Side-chain replacements in a nanobody modelled against bacterial MmcQ

The target was the bacterial protein MmcQ: MNQREMLLTYAAGQYGTSPEYLWKNFPSYAVLRHNNMRAKWYALIANVPKMKLGLKEAGNVEIANFKCIPELIGALRQDKNILPAYHMNKEHWITVVLDNNFPDDELCRLMEESYRLTE

The starting binder was a nanobody of 122 residues: QVQLQESGGGLVQPGGSLRLSCAASGFTGDLIAMYWVRQAPEKGLEWVSTILAFRGKKYYKDSVKGRFTVSRDNAKNTLYLQMNSLKPEDAAQYYCARATRPRGGSKIKKYRGQGTQVTVSS

The site was largely helical, with a nonpolar patch (target Ile69, Leu72, Ala75 and Leu76) accompanied by acidic residues (Glu71, Asp79, Asp105, Glu106 and Glu113) and basic ones (Arg109 and Arg116). Numbering ran sequentially along each chain and followed no antibody scheme, and every replacement was made in the binder. All structures and effects on binding were computed, and none was measured.

The binder bearing p.Leu31Ile, p.Phe54His and p.Arg101Lys was predicted to fall far short of the starting design, which remained the parent sequence, meaning the best so far. In the parent, Leu31 grazed target Arg109, Phe54 lay against target Asp105, Glu106 and Arg109, and Arg101 formed a salt bridge with target Glu113. The candidate could not be placed reliably, so its contacts offered no explanation.

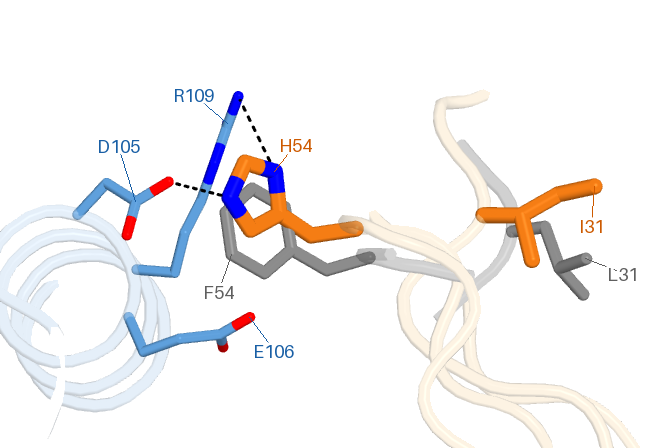
Replacements p.Phe54His and p.Leu31Ile beside target Asp105, Glu106 and Arg109, with old side chains gray, new ones orange and target residues blue. Dashes in these pictures mark polar contacts in a single prediction; the text follows the consensus of the predictions, so the two can differ.

With p.Ile108Val on the binder, predicted affinity increased greatly, and this candidate became the parent sequence. In CDR3, Ile108 had touched target Ile69 and Leu117, whereas valine kept only Ile69. Contact with target Gln78 also passed from binder Tyr59 to Trp47. The smaller side chain may have let the nanobody settle differently, although the contacts did not readily explain so large a gain.

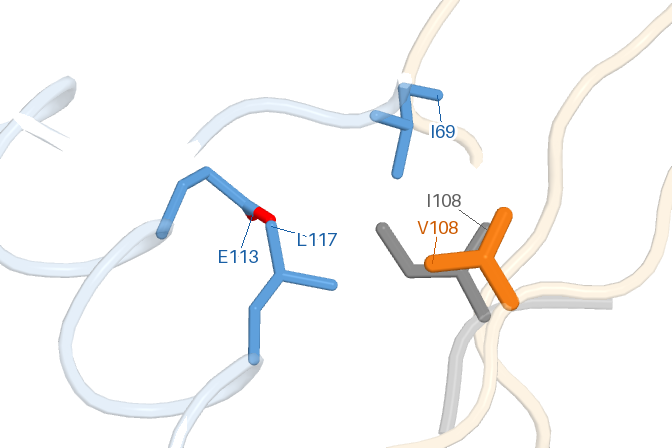
Replacement p.Ile108Val with target Ile69, Glu113 and Leu117.

In silico, p.Thr50Tyr with p.Val108Trp lowered affinity sharply. In CDR2, Thr50 had rested on target Ala75; tyrosine also reached Leu72 and Glu71, hydrogen bonding to the latter's backbone. Binder Trp108 kept target Ile69 and added Glu71, but binder Ala33 lost target Leu72. Despite the added contacts, one or both rings were probably too bulky for a close fit.

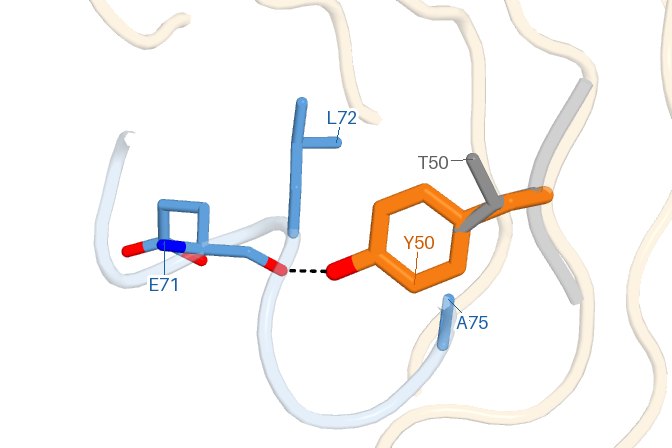
Replacement p.Thr50Tyr with target Glu71, Leu72 and Ala75.

The binder was changed by p.Arg101Ile, with no net effect on predicted binding, and the parent sequence was kept. Isoleucine at this CDR3 position gave up the salt bridge to target Glu113 but still touched target Arg116, now without a like charge beside it. The backbone of binder Pro102 gained a hydrogen bond to that arginine, while binder Thr50 lost target Ala75. These gains and losses plausibly cancelled.

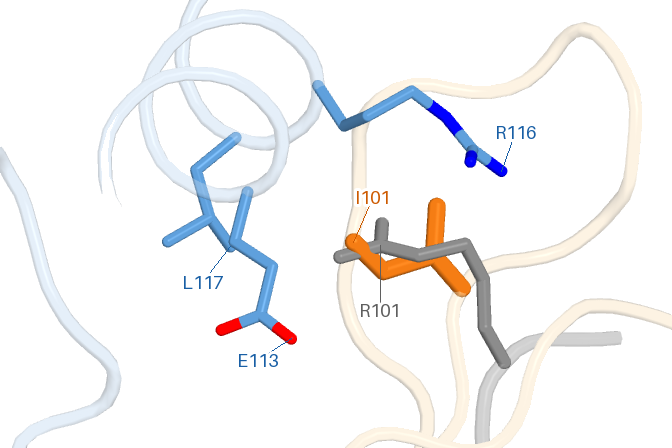
Replacement p.Arg101Ile with target Glu113, Arg116 and Leu117.

The candidate combining p.Phe54Ser, p.Arg101Tyr and p.Ser106Thr looked like a large step backward in the model. It removed the ring lying on target Asp105, Glu106 and Arg109 and the charge paired with target Glu113, and altered a serine that only brushed target Arg116. No dependable complex emerged. Both candidates lacking binder Phe54 had fared badly, which cast suspicion on its loss without isolating it.

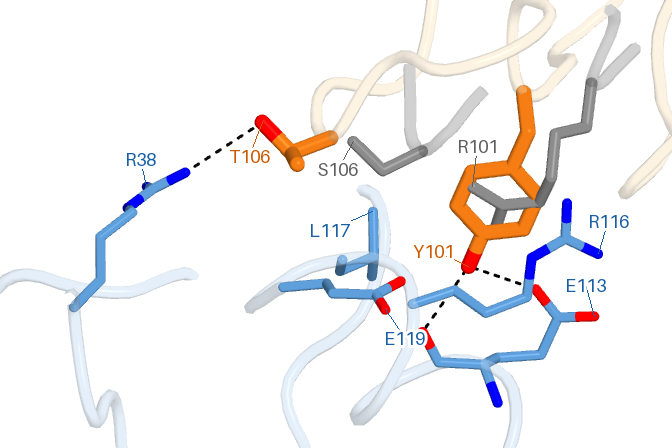
Replacements p.Arg101Tyr and p.Ser106Thr with target Arg38, Glu113, Arg116, Leu117 and Glu119.

Per the model, binding after p.Arg55Lys and p.Gly105Ala moved upward, and both entered the parent sequence. In CDR2, Arg55 had paired with target Asp105 alone, whereas lysine bridged both Asp105 and Glu106. In CDR3, Ala105 just reached target Arg116, where glycine had made no lasting contact. Sharing a positive charge between neighbouring carboxylates seemed the likelier benefit, though this candidate could not separate the replacements.

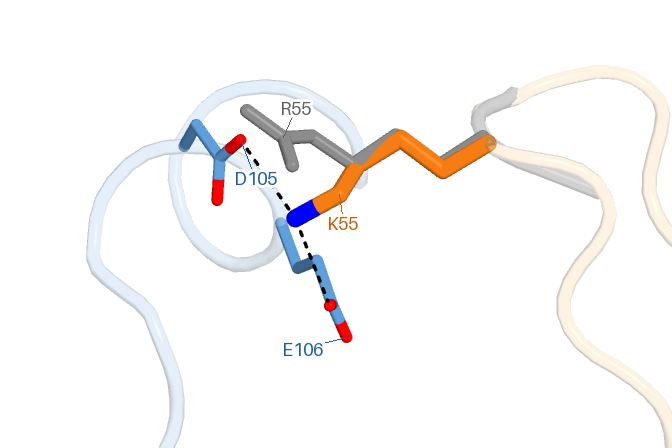
Replacement p.Arg55Lys with target Asp105 and Glu106.

The binder bearing p.Ile32Leu and p.Lys57Arg underperformed the parent sequence in the prediction. In CDR1, Ile32 had skimmed target Leu72 and Glu113, and leucine pressed against the glutamate. In CDR2, Arg57 preserved the salt bridges to target Asp79 and Glu106 but lost lysine's packing against Glu106. Binder Tyr59 gained a hydrogen bond to target Asp79, while binder Lys55 lost its bridge to target Glu106. A poorer arrangement around either glutamate could have been responsible.

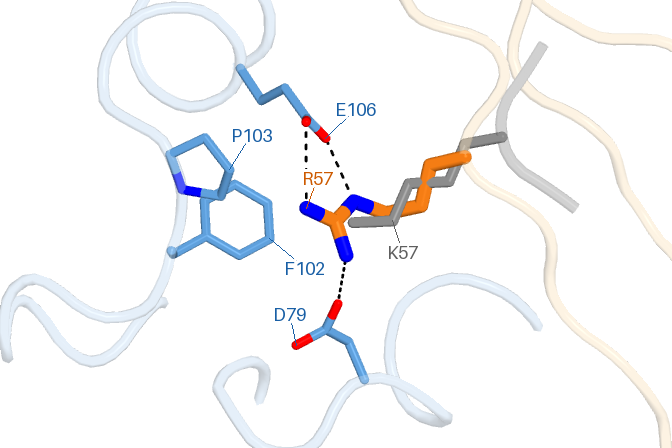
Replacement p.Lys57Arg with target Asp79, Phe102, Pro103 and Glu106.

With p.Lys55Arg alone, predicted affinity decreased relative to the parent sequence. The restored arginine paired with target Asp105 but no longer lay against it or bridged to Glu106. Because binder Ala105 stayed in place, this comparison isolated a preference for lysine in this background, probably because it engaged both acids.

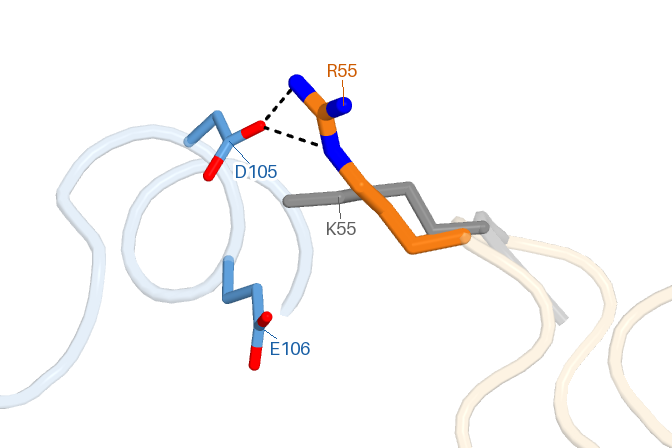
Replacement p.Lys55Arg with target Asp105 and Glu106.

In silico, p.Tyr59Gln greatly lowered affinity for the target. This CDR2 tyrosine had covered target Ala75 and Leu76, and with glutamine the binder found no convincing orientation. A flexible polar side chain was presumably a poor substitute for a ring on that nonpolar stretch of helix.

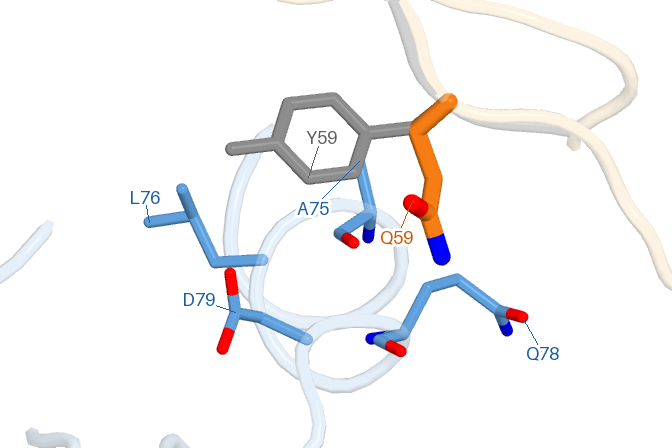
Replacement p.Tyr59Gln, overlaid on the parent's pose, with target Ala75, Leu76, Gln78 and Asp79.

The binder was changed by p.Ala105Leu, and no net effect on modelled binding followed. Alanine had made only glancing contact with target Arg116, and leucine made none that persisted. The extra nonpolar bulk apparently had no surface to settle on, and the parent sequence kept alanine.

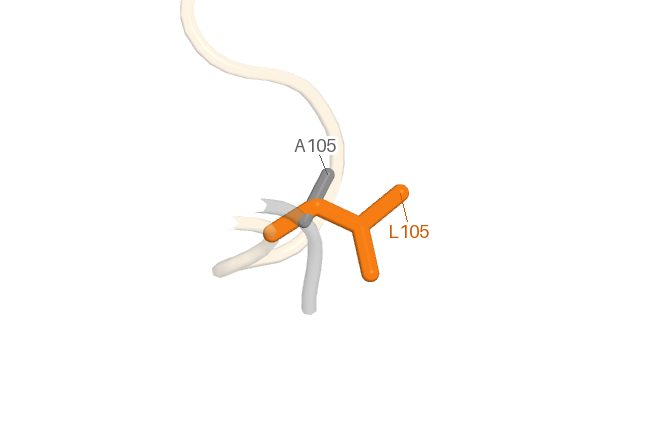
Replacement p.Ala105Leu, with no target residue near enough to be drawn.

The p.Tyr59Trp candidate looked like a major setback for predicted binding. Where tyrosine had fitted against target Ala75 and Leu76, tryptophan left the binder without a trustworthy placement. Aromatic character alone was therefore insufficient, and together with the glutamine result this suggested a need for tyrosine's particular size and shape.

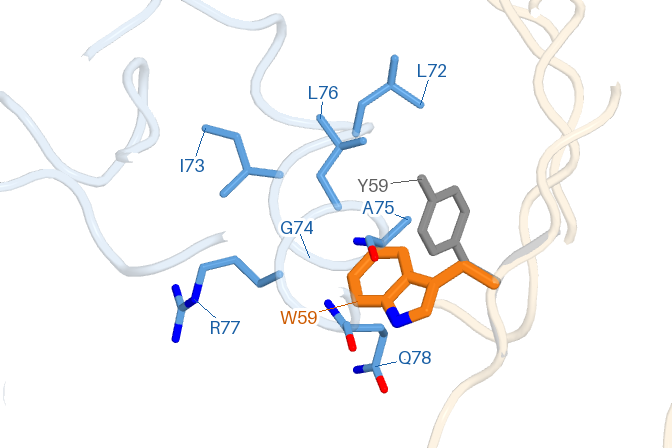
Replacement p.Tyr59Trp, overlaid on the parent's pose, with target residues Leu72 through Gln78.

Per the model, binding after p.Lys57Arg, p.Ser106Glu and p.Lys110Ser moved steeply downward. Binder Arg57 kept the contacts with target Asp79 and Glu106, but binder Lys55 again lost its bridge to the latter. In CDR3, the new glutamate paired with target Arg38, where serine had brushed Arg116 and Glu119. Binder Ser110 offered target Glu71 a hydrogen bond in place of a salt bridge. The lost charge pairs may have outweighed the new one, although no single replacement could be blamed.

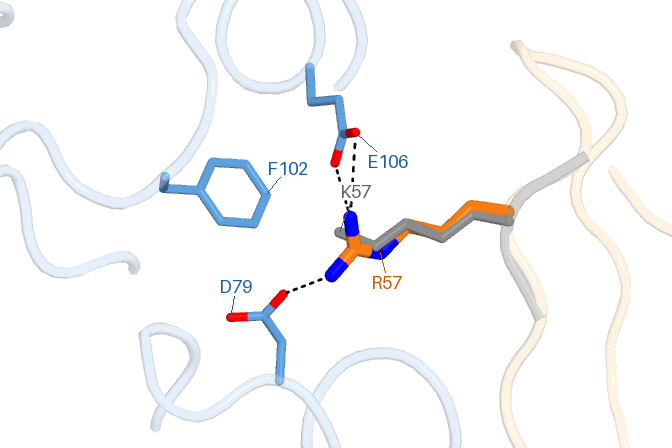
Replacement p.Lys57Arg with target Asp79, Phe102 and Glu106.

The binder bearing p.Asp30Glu, p.Lys55Arg and p.Ala99Ile was predicted to outperform the parent sequence, and all three were carried forward. In CDR1, Asp30 had paired with target Arg116; the longer glutamate also reached Arg109, albeit close to the like charge of target Glu113. In CDR3, Ala99 had scarcely met target Ile69, whereas isoleucine sat against both Ile69 and Leu72. Binder Arg55 forfeited the bridge to target Glu106. Since that replacement had been unfavorable alone, the gain probably came from one or both of the others.

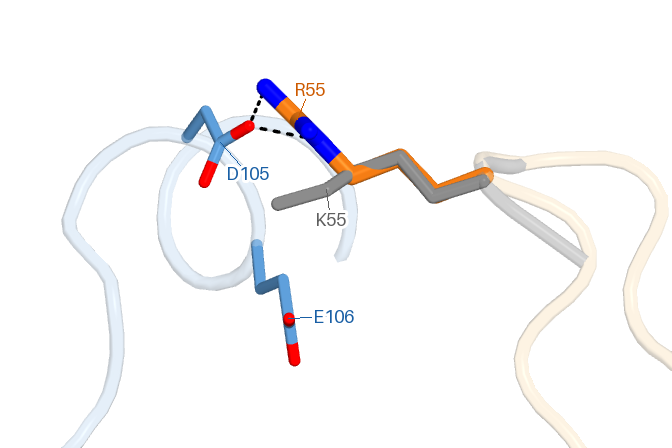
Replacement p.Lys55Arg beside target Asp105 and Glu106.

With p.Ile32Leu, p.Tyr35Ser and p.Arg101Ser on the binder, computed affinity decreased greatly. Position 32 remained in marginal contact, and Ser35 lost tyrosine's light touch on target Glu71. Binder Ser101 hydrogen bonded to target Arg116 but gave up the packing there and the bridge to target Glu113. Binder Leu52 and Lys57 also lost their packing against target Leu72 and Glu106, respectively, suggesting a wider loosening that could not be assigned to one replacement.

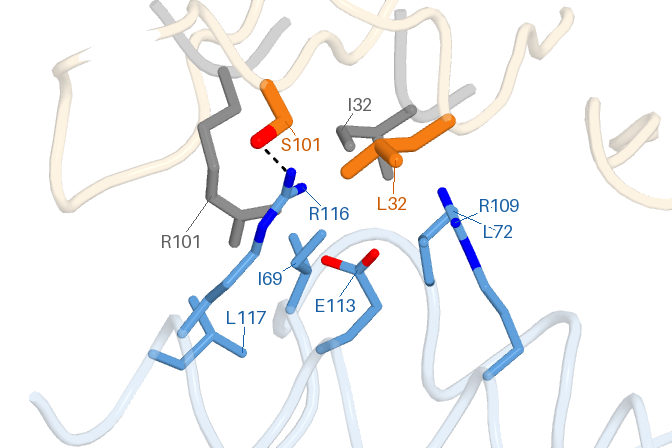
Replacements p.Arg101Ser and p.Ile32Leu with target Ile69, Leu72, Arg109, Glu113, Arg116 and Leu117.

In silico, p.Lys57Arg, p.Gly104Ser and p.Ala105Gly together left affinity about the same, and were not adopted. Binder Arg57 held both salt bridges but ceased to lie against target Glu106, while binder Arg55 and Tyr59 gained packing against target Glu106 and Asp79, respectively. In CDR3, position 104 still lacked a stable contact and position 105 still grazed target Arg116. Arg57 may have been tolerated here because the binder had no Lys55 bridge to lose.

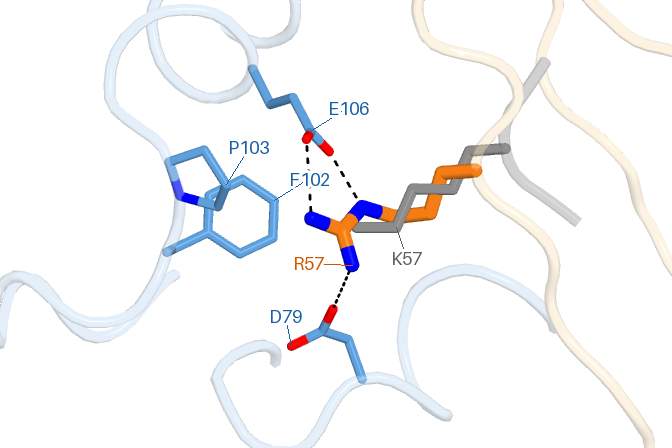
Replacement p.Lys57Arg beside target Asp79, Phe102, Pro103 and Glu106.

The best design overall came from the candidate combining p.Asp30Glu, p.Lys55Arg and p.Ala99Ile: QVQLQESGGGLVQPGGSLRLSCAASGFTGELIAMYWVRQAPEKGLEWVSTILAFRGKKYYKDSVKGRFTVSRDNAKNTLYLQMNSLKPEDAAQYYCARITRPRGASKVKKYRGQGTQVTVSS

It differed from the start by p.Asp30Glu, p.Ala99Ile, p.Gly105Ala and p.Ile108Val, position 55 having returned to arginine. Its interface was modelled with confidence, and its predicted binding was far better than that of the starting design.

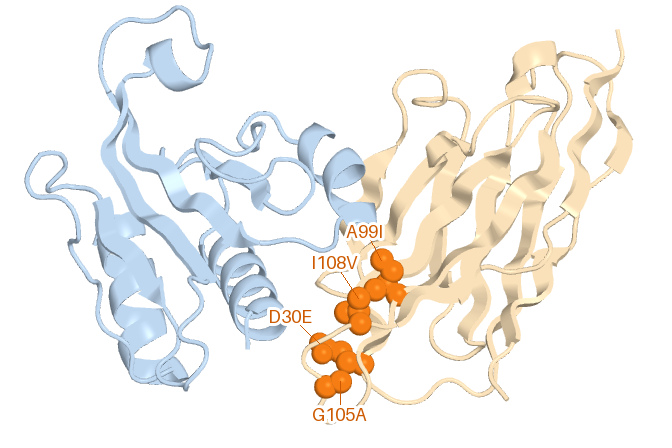
The whole final complex, with the target pale blue, the binder pale orange and side chains differing from the start as orange spheres.

Taken together, the predictions favored side chains of closely matched size over target Ile69, Leu72, Ala75 and Leu76. The clearest preferences in the binder were tyrosine at 59 and valine at 108, with Ala33, Trp47, Thr50, Leu52 and Ile99 completing that surface. Around it they favored complementary charge: binder Lys57 against target Asp79 and Glu106, binder Lys110 against target Glu71, binder Glu30 against target Arg109 and Arg116, and a base at 55 against target Asp105, where lysine beat arginine in direct comparison. Support for binder Glu30, Lys57, Ile99, Lys110 and the ring of Phe54 came only from combined replacements. Position 101 tolerated isoleucine, and position 105 tolerated leucine. The predictions disfavored glutamine or tryptophan at 59, large rings at 50 and 108 together, and the combinations that removed Phe54 or Lys110 or introduced Leu32.